The target was a YcfL family protein from Ferrimonas, possibly a single domain of it, with this sequence: MRALILGLLLVIGGCSSQTAGIAVRSDTTEVRVDSYAVADDITLAEVKQRNVGGMLQGSALIISTTSTDRYWQYKFTFFDVEGFPIEVDSSNWVPLNLHGGEQRALQATANNAGAISFELVVRPATDE

The starting antibody Fv, numbered sequentially along each chain, was: VH: EVQLQQSGAELVRPGALVKLSCKASGFSPDEPLFHWVKQRPEQGLELIGWIYLENGNTIYDPKFQDKASITADTSSNTAYLQLSSLTSEDTAVYYCARRGKKRRLYWGQGTTLTVSS VL: DIKMTQSPSSMSASLGESVTITCKASRDIYKLLSWYQQKPWKSPKTLIYYTDNLEDGVPSRFSGSGSGQDYSLTISSLESDDTATYYCLQWALAPFTFGSGTKLELK

Structure prediction before any mutation:
């Protein structure tokens, strides 16, 4: 029991990652902040969705609030009416290089007509 | 050491256009974000939007998108707020504020705008 | 948009009392909340950033707390210099929104 606790503590301490970021949900515009450092450096705005040809299209504006170039990645995850994520295997992190003060529209379209909402997550690039 | 100097009070007629200014001194080049804030008499504060000085990128509160235009002149370290189609609802004190690290705000002294028919 | 409900709208209290001002967000704002003090005829001044961090030069009788949707500013041992209007501001999602303000007066 004590050896397992020590092992878990070492794993938690040694495996802790600074790949946390910020997220927003389209259906509630709820913001989740997993990293205050990321929240200092970017802002999300204009979170929108629409149906195009029976598929959900999501968008958001990301703004760098730093004075320097930064390397980010983002991911859209789509959800069905019951709140389950869909198309998980095809949902990938997309690299995003932002100059200081740059703003950029991010957009994705679901490949499943069951999608009714999305989550956008932004975090630092993983090779850092 | 950090100072924000805003332009003087304005008295204007409805329907007119006005341009307010905010000149910064003592700021680090890496703190390039300015906000504009409206405060009506006996009412609270409303954030109009902000600008990144180096490239002019702006974000507006949607209620101000058709009312306000925020611009900047990087050579003079000055931000501007232009308000159009003025009405009595635009009568307010307008503040500029610099955004520093941890989203702290450093405020100018305010500019009183009076729209009177 | 995130609505900030600030209460009370005004209050009176005596020197040396402790008072608490609250802001409730319409959704989780993850401690991305600041507090400002505005004295009559003056521009606002930052008191607290990120819920509970005192700005340099702010007396330690000011403190902030909260998480999720519920946040508070506490002033312990009121002094005459504390007569002002106090505002919260959320930084979680643009457009960033202020609370409606709390006017504090001494009895």
């Amino acid at each position: 029991m004590r050896a397992l606790i020590l092992g878990l503590l070492l794993v938690i301490g040694g495996c802790s990652s600074q790949t946390a970021g910020i997220a927003v949900r389209s259906d509630t515009t709820e913001v989740r902040v997993d990293s205050y450092a990321v929240a200092d450096d970017i802002t999300l705005a204009e979170v929108k969705q629409r149906n195009v040809g029976g598929m959900l299209q999501g968008s958001a504006l990301i703004i760098s609030t730093t004075s320097t170039d930064r390397y980010w990645q983002y991911k859209f995850t789509f959800f069905d009416v019951e709140g389950f994520p869909i198309e998980v295997d095809s949902s990938n992190w997309v690299p995003l290089n932002l100059h200081g003060g740059e703003q950029r529209a991010l957009q994705a379209t679901a490949n499943n007509a069951g999608a009714i909402s999305f989550e956008l997550v932004v975090r630092p690039a993983t090779d850092e | 050491e950090v100072q924000l100097q805003q332009s003087g009070a304005e008295l204007v007629r409805p329907g007119a256009l006005v341009k307010l200014s905010c000149k910064a001194s003592g700021f680090s080049p890496d703190e390039p974000l300015f906000h504009w804030v409206k405060q009506r008499p006996e009412q609270g504060l409303e954030l109009i939007g902000w600008i990144y000085l180096e490239n002019g990128n702006t974000i507006y509160d949607p209620k101000f998108q058709d009312k306000a235009s925020i611009t900047a002149d990087t050579s003079s370290n000055t931000a501007y707020l232009q308000l159009s189609s003025l009405t009595s609802e635009d009568t307010a004190v307008y503040y500029c504020a610099r955004r520093g690290k941890k989203r702290r705000l450093y405020w100018g002294q305010g500019t009183t705008l009076t729209v009177s028919s | 948009d995130i609505k900030m409900t600030q209460s009370p709208s005004s209050m009176s209290a005596s020197l040396g009392e402790s008072v608490t001002i609250t802001c409730k967000a319409s959704r989780d704002i993850y401690k991305l909340l600041s507090w400002y003090q505005q004295k009559p005829w003056k521009s606002p001044k930052t008191l607290i950033y990120y819920t509970d961090n005192l700005e340099d030069g702010v007396p330690s009788r000011f403190s902030g707390s909260g998480s999720g949707q519920d946040y508070s500013l506490t002033i312990s041992s009121l002094e005459s210099d504390d007569t002002a209007t106090y505002y919260c501001l959320q930084w979680a999602l643009a457009p960033f929104t202020f609370g409606s303000g709390t006017k504090l007066e001494l009895k």

Every structure and binding effect here was a model's prediction, at best a reasonable guess, and none was measured.

## Mutant 1: VH N55D and VL E55A

We began with VH Asn55, in CDR-H2, which hydrogen-bonded to the backbone of target Gly100, and VL Glu55, which had no lasting contact. The N55D and E55A pair was predicted to hurt binding badly. The model could no longer place the antibody reliably. Aspartate cannot donate a hydrogen bond as asparagine does, which may have mattered, but neither mutation was tested alone.

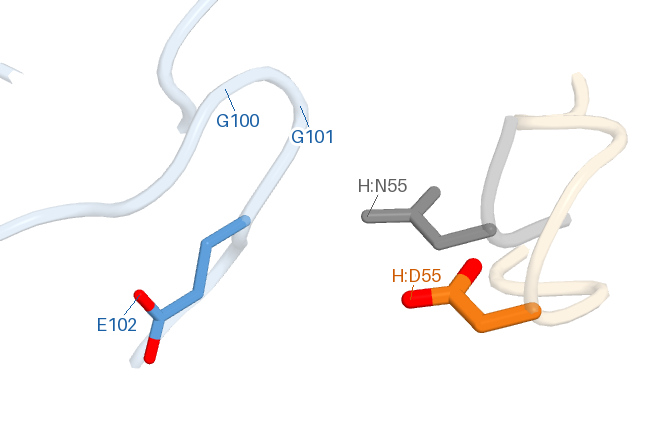
VH N55D near target Gly100, Gly101 and Glu102, with the old side chain gray, the new one orange and target residues blue. Throughout, dashed lines are the polar contacts of just the one model drawn; a bond that most other predictions lack is treated as absent in the text.

## Mutant 2: VH R103G

In CDR-H3, Arg103 hydrogen-bonded to target Thr43 and the backbone of Ala39 and Ile42. For R103G, the predicted result was a large loss relative to the running best, still the starting design. Glycine kept no stable contact, and the pose shifted. Arginine's long reach and hydrogen-bond donors had probably anchored the loop.

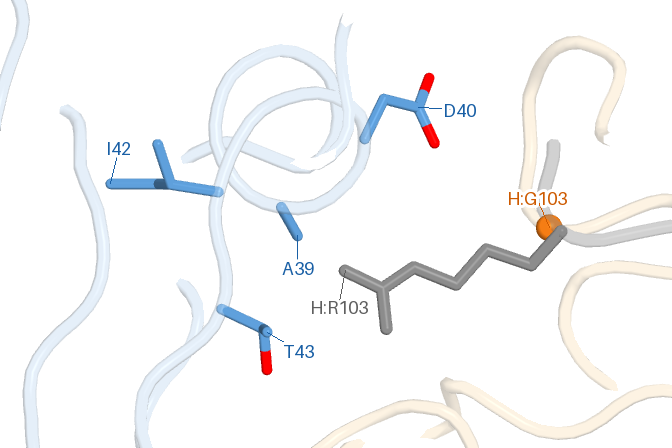
VH R103G with target Ala39, Asp40, Ile42 and Thr43.

## Mutant 3: VL Y30D

Over in CDR-L1, Tyr30 lay against the target strand at Val31, Arg32 and Val33, while its backbone hydrogen-bonded to Tyr36. In the model, Y30D seemed to make little difference, and it was not kept. Aspartate retained the packing on Arg32 and Val33 and bonded to the Val33 backbone, but lost Val31 and Tyr36. New contacts, including some from neighboring VL Asp28, perhaps made up for the ring.

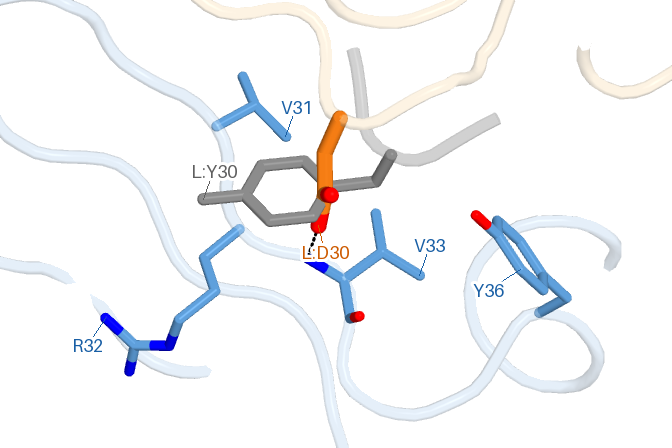
VL Y30D with target Val31, Arg32, Val33 and Tyr36.

## Mutant 4: VH R99Y

Back in CDR-H3, Arg99 only grazed target Thr65. The predicted verdict on R99Y was an impaired binder. Tyrosine merely brushed Asp40 and Thr65, and VH Arg103 lost its bond to Thr43. A rigid ring may have disturbed that anchor, and it also removed a positive charge near the acidic Asp40.

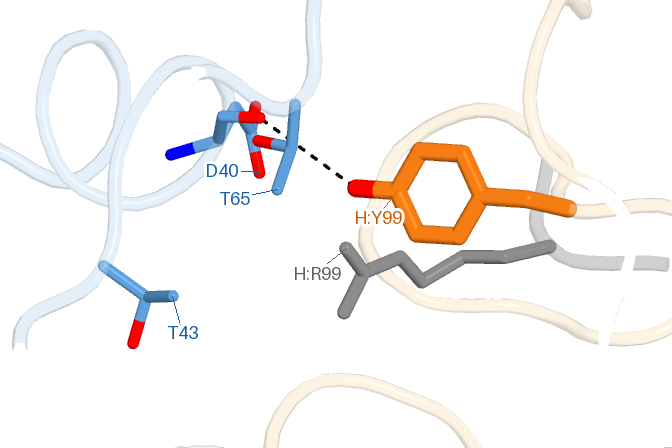
VH R99Y with target Asp40, Thr43 and Thr65.

## Mutant 5: VH I59L

VH Ile59, in CDR-H2, rested on Ile63 in a target strand. The I59L mutation was predicted to help binding, and this mutant became the running best. Leucine rested on the same residue, while VL Asp28 gained contact with target Glu30. Moving the side chain's branch point may have improved the hydrophobic fit, though the contacts did not show how.

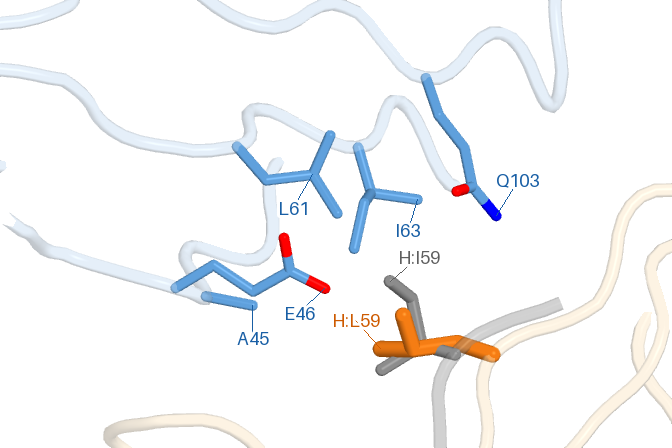
VH I59L with target Ile63 and nearby Ala45, Glu46, Leu61 and Gln103.

## Mutant 6: VL K31N

Lys31, in CDR-L1, made glancing contact with Tyr36 in a target helix. When K31N was modelled, binding showed a gain over the running best, so it was carried forward alongside I59L. Asparagine also touched Tyr36 only lightly, leaving the gain unexplained by the contacts.

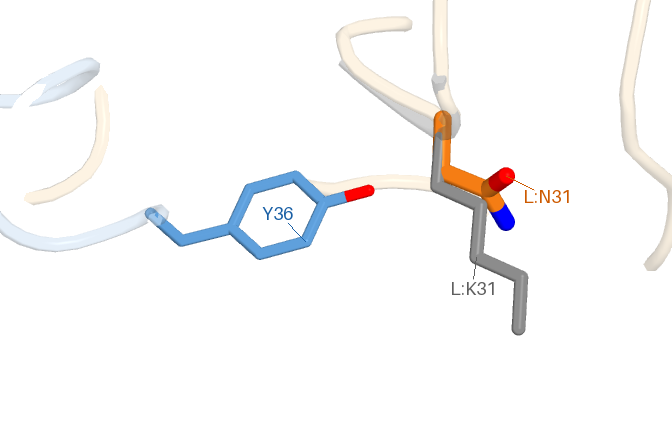
VL K31N beside target Tyr36.

## Mutant 7: VH L33Y

In CDR-H1, Leu33 sat against Thr65 in a target loop. The L33Y mutation seemed to hurt predicted binding severely. Tyrosine kept that contact and added a hydrogen bond to the Ser64 backbone, with further gains elsewhere. However, VH Tyr52 lost its hold on Thr66, and VH Asn55 its bond to Gly100. The larger ring probably pushed CDR-H2 out of place.

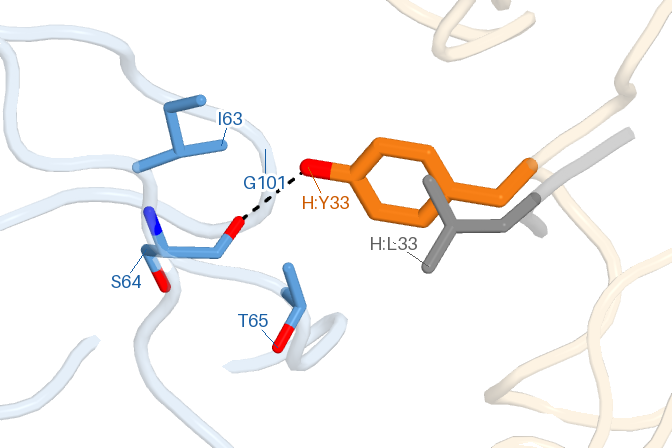
VH L33Y with target Ile63, Ser64, Thr65 and Gly101.

## Mutant 8: VH L33D and VL Y30S

Next came L33D, at that same VH leucine against target Thr65, with Y30S, at the VL tyrosine covering Val31 to Val33 and bonding to Tyr36. The computed verdict was an improved binder, and both mutations joined the running best.

VH Asp33 hardly reached Thr65, but VH Arg99 now bonded to that residue's backbone, and VH Arg103 regained a bond to Thr43. VL Ser30 packed against Arg32 and Val33, bonded to the Val33 backbone and kept its own backbone bond to Tyr36. Smaller side chains may have let the loops settle closer, although the credit could not be divided.

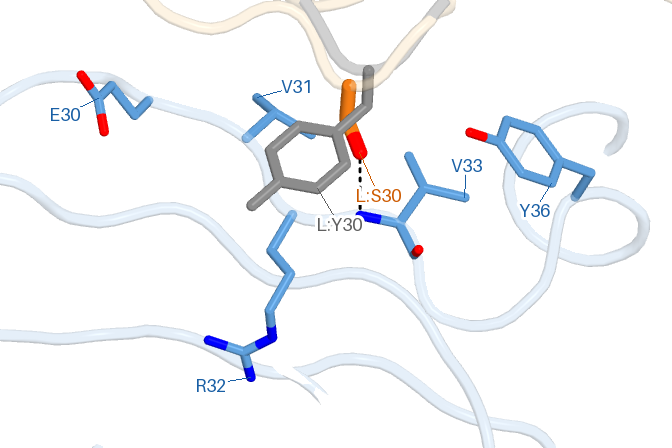
VL Y30S with target Glu30, Val31, Arg32, Val33 and Tyr36.

## Mutant 9: VL I29T and S30R

Within CDR-L1, Ile29 just brushed target Val31, while Ser30 bonded to Val33 and Tyr36. Together, I29T and S30R were predicted to weaken binding sharply. Threonine made no persistent contact. Arginine lay along Val31 to Val33 without serine's hydrogen bonds, and VL Arg27 lost its bond to target Thr29. A positive charge beside target Arg32 may have been unwelcome, or the loop may have needed isoleucine's support.

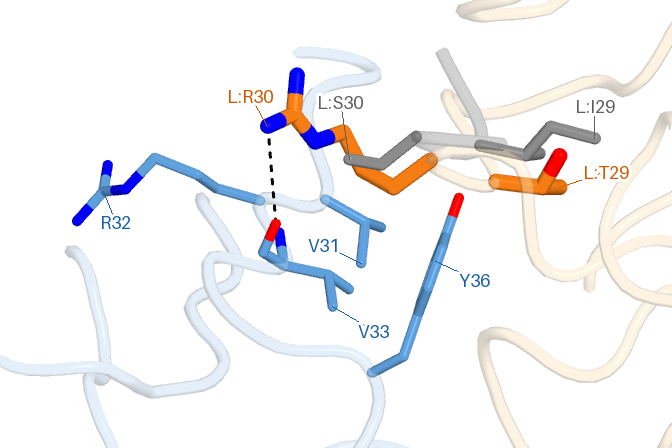
VL S30R and I29T with target Val31, Arg32, Val33 and Tyr36.

## Mutant 10: VH R103N and VL I29M

Here R103N replaced the VH arginine bonded to target Ala39, Ile42 and Thr43, and I29M replaced the VL isoleucine skimming Val31. The modelled result was a heavy loss against the running best. Methionine still skimmed Val31, but asparagine only grazed Asp40. Bonds to Tyr36, Thr65 and Thr66 vanished too. Asparagine was probably too short to stand in for arginine, though I29M could have contributed.

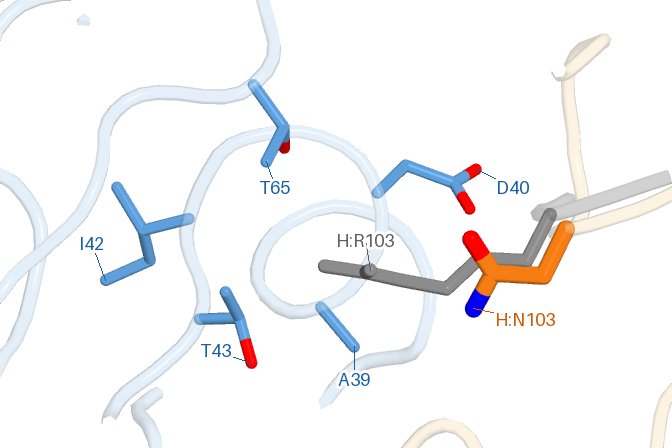
VH R103N with target Ala39, Asp40, Ile42, Thr43 and Thr65.

## Mutant 11: VL N31Y and L32M

By now VL Asn31 rested on target Tyr36, and VL Leu32 on Val33, Tyr36 and Ala39. The N31Y and L32M mutations seemed to do almost nothing to predicted binding, and were left behind. Both new residues kept the same partners. This patch apparently tolerated other uncharged side chains, unless opposing effects cancelled.

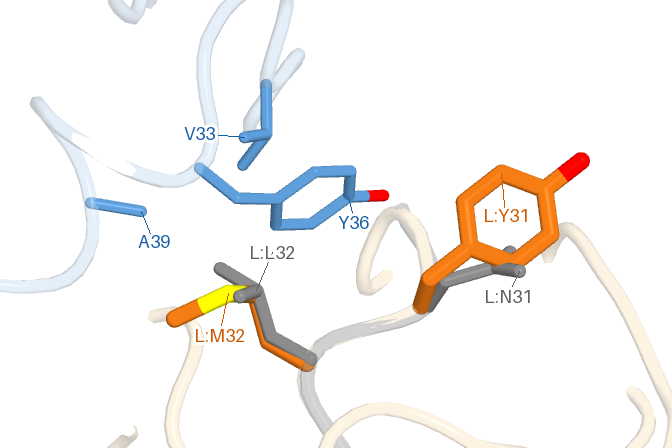
VL L32M and N31Y with target Val33, Tyr36 and Ala39.

## Mutant 12: VL F96Y

In CDR-L3, Phe96 pressed against target Thr43. For F96Y, the predicted verdict was a greatly impaired binder. Tyrosine preserved the packing and even hydrogen-bonded to Thr43, so the contacts did not explain the loss. Perhaps the site was too tight for anything larger than phenylalanine.

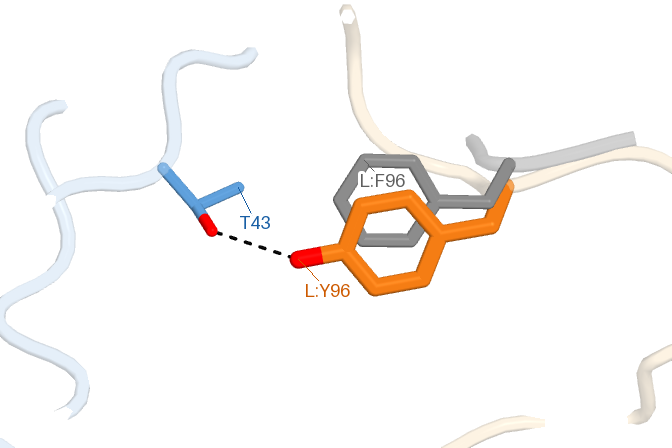
VL F96Y beside target Thr43.

## Mutant 13: VH R103F

We returned to VH Arg103 and its bonds to target Ala39, Ile42 and Thr43. The R103F mutation was predicted to damage binding greatly. Phenylalanine leaned on Ala39 but could donate no side-chain hydrogen bonds, and the binder's bonds to Tyr36, Thr65 and Thr66 also disappeared. Bulk alone apparently could not replace arginine's polar tip.

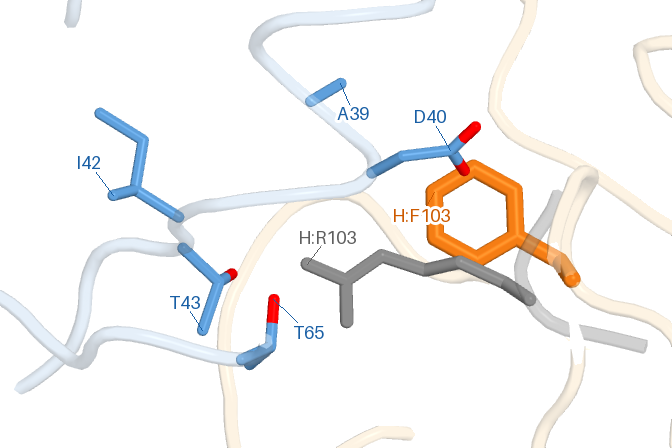
VH R103F with target Ala39, Asp40, Ile42, Thr43 and Thr65.

## Mutant 14: VH R103G and VL N31G

This mutant put glycine in place of both that VH arginine and VL Asn31, which rested on target Tyr36. Computed binding fell far below the running best. The glycines scarcely reached Asp40 and Tyr36, respectively, and a new salt bridge from VH Lys101 to target Asp41 did not compensate. Since R103G alone had been so costly earlier, it probably accounted for much of this loss.

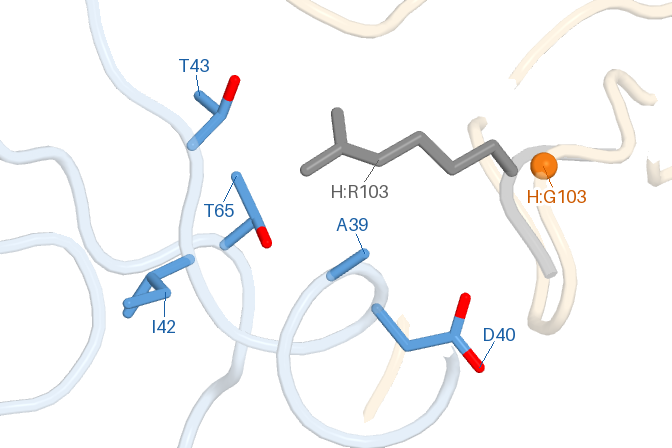
VH R103G with target Ala39, Asp40, Ile42, Thr43 and Thr65.

## Mutant 15: VH L59I and VL S30R

L59I restored the original isoleucine where VH Leu59 met target Ile63, while S30R replaced the VL serine bonded to Val33 and Tyr36. In the model, the pair seemed to hurt binding a great deal. Isoleucine touched Ile63 and Gln103. Arginine kept the backbone bond to Tyr36 but lost the bond to Val33. Undoing an earlier gain and placing arginine beside target Arg32 may both have contributed.

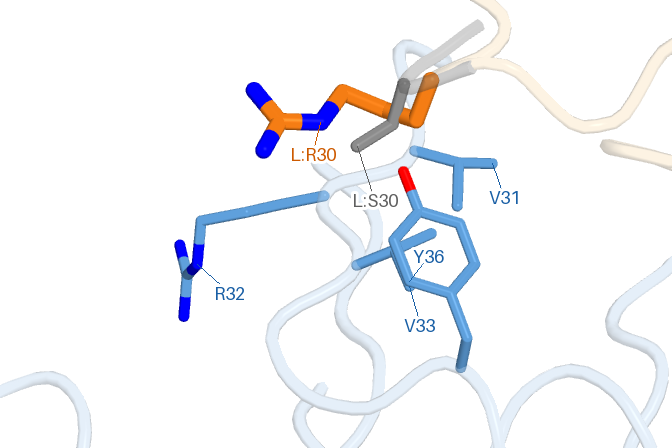
VL S30R with target Val31, Arg32, Val33 and Tyr36.

## Mutant 16: VL F96W

F96W enlarged the CDR-L3 ring that pressed on target Thr43. The predicted verdict was a much poorer binder. Tryptophan still touched Thr43, but VH Arg103 traded its bond there for one to Thr65, and contacts from VH Leu59 to Ile63 and VL Ser30 to Tyr36 were lost. As with tyrosine, crowding was a plausible cause.

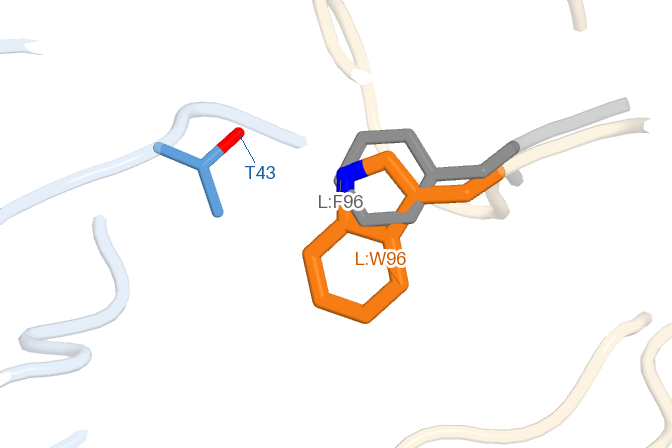
VL F96W beside target Thr43.

## Mutant 17: VH W50F

VH Trp50, in CDR-H2, lay against target Ile63 in the running best. The W50F mutation was predicted to be roughly neutral for binding, and was not adopted. Phenylalanine only just reached Ile63, and VH Leu59 lost its contact there. Gains elsewhere, including a salt bridge from VH Lys102 to target Asp40, may have balanced this.

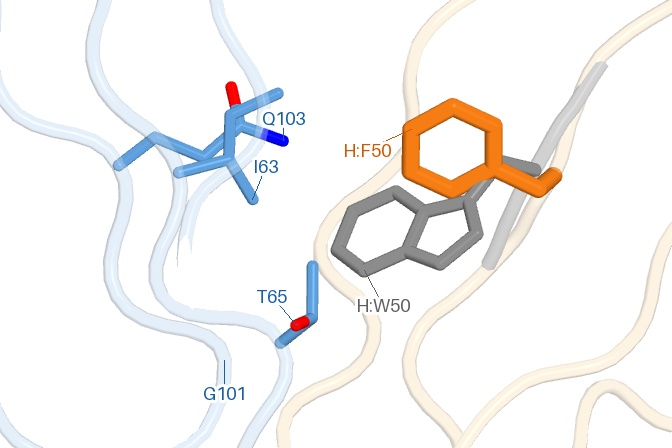
VH W50F with target Ile63, Thr65, Gly101 and Gln103.

## What the predictions favored

The best design overall was mutant 8, carrying VH L33D and I59L with VL Y30S and K31N. It had a confidently modelled interface and was predicted to bind far better than the start. Its sequence was: VH: EVQLQQSGAELVRPGALVKLSCKASGFSPDEPDFHWVKQRPEQGLELIGWIYLENGNTLYDPKFQDKASITADTSSNTAYLQLSSLTSEDTAVYYCARRGKKRRLYWGQGTTLTVSS VL: DIKMTQSPSSMSASLGESVTITCKASRDISNLLSWYQQKPWKSPKTLIYYTDNLEDGVPSRFSGSGSGQDYSLTISSLESDDTATYYCLQWALAPFTFGSGTKLELK

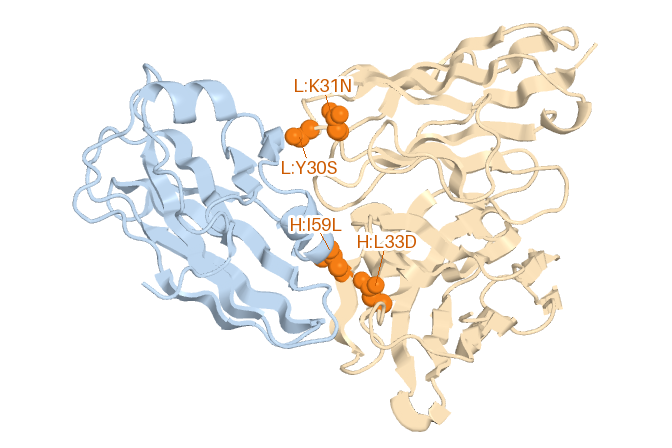
The whole final complex, with the target pale blue, the binder pale orange and side chains that differ from the start as orange spheres.

So what did this target want? Most clearly, the predictions favored arginine at VH 103, donating hydrogen bonds to target Thr43 and the backbone of Ala39 and Ile42. Every mutant lacking it fared far worse. Beside it, they favored arginine over tyrosine at VH 99, near Asp40 and Thr65, and phenylalanine at VL 96 against Thr43.

Around target Ile63, they preferred leucine at VH 59 and accepted either tryptophan or phenylalanine at VH 50. VH Tyr52, Asn55 and Asn57 supplied hydrogen bonds to the backbone at Thr66 and Gly101, though only Asn55 was varied, and never alone.

Along the target's strand and helix from Val31 to Ala39, the favored arrangement was a small, polar serine at VL 30, asparagine rather than lysine at VL 31, and a hydrophobic side chain at VL 32. That serine's benefit was seen only together with aspartate at VH 33.

The predictions argued against larger rings at VL 96, tyrosine at VH 33 and, less certainly, arginine at VL 30. An added hydrogen bond did not guarantee a predicted gain, and the mutations that were kept all left side chains the same size or smaller.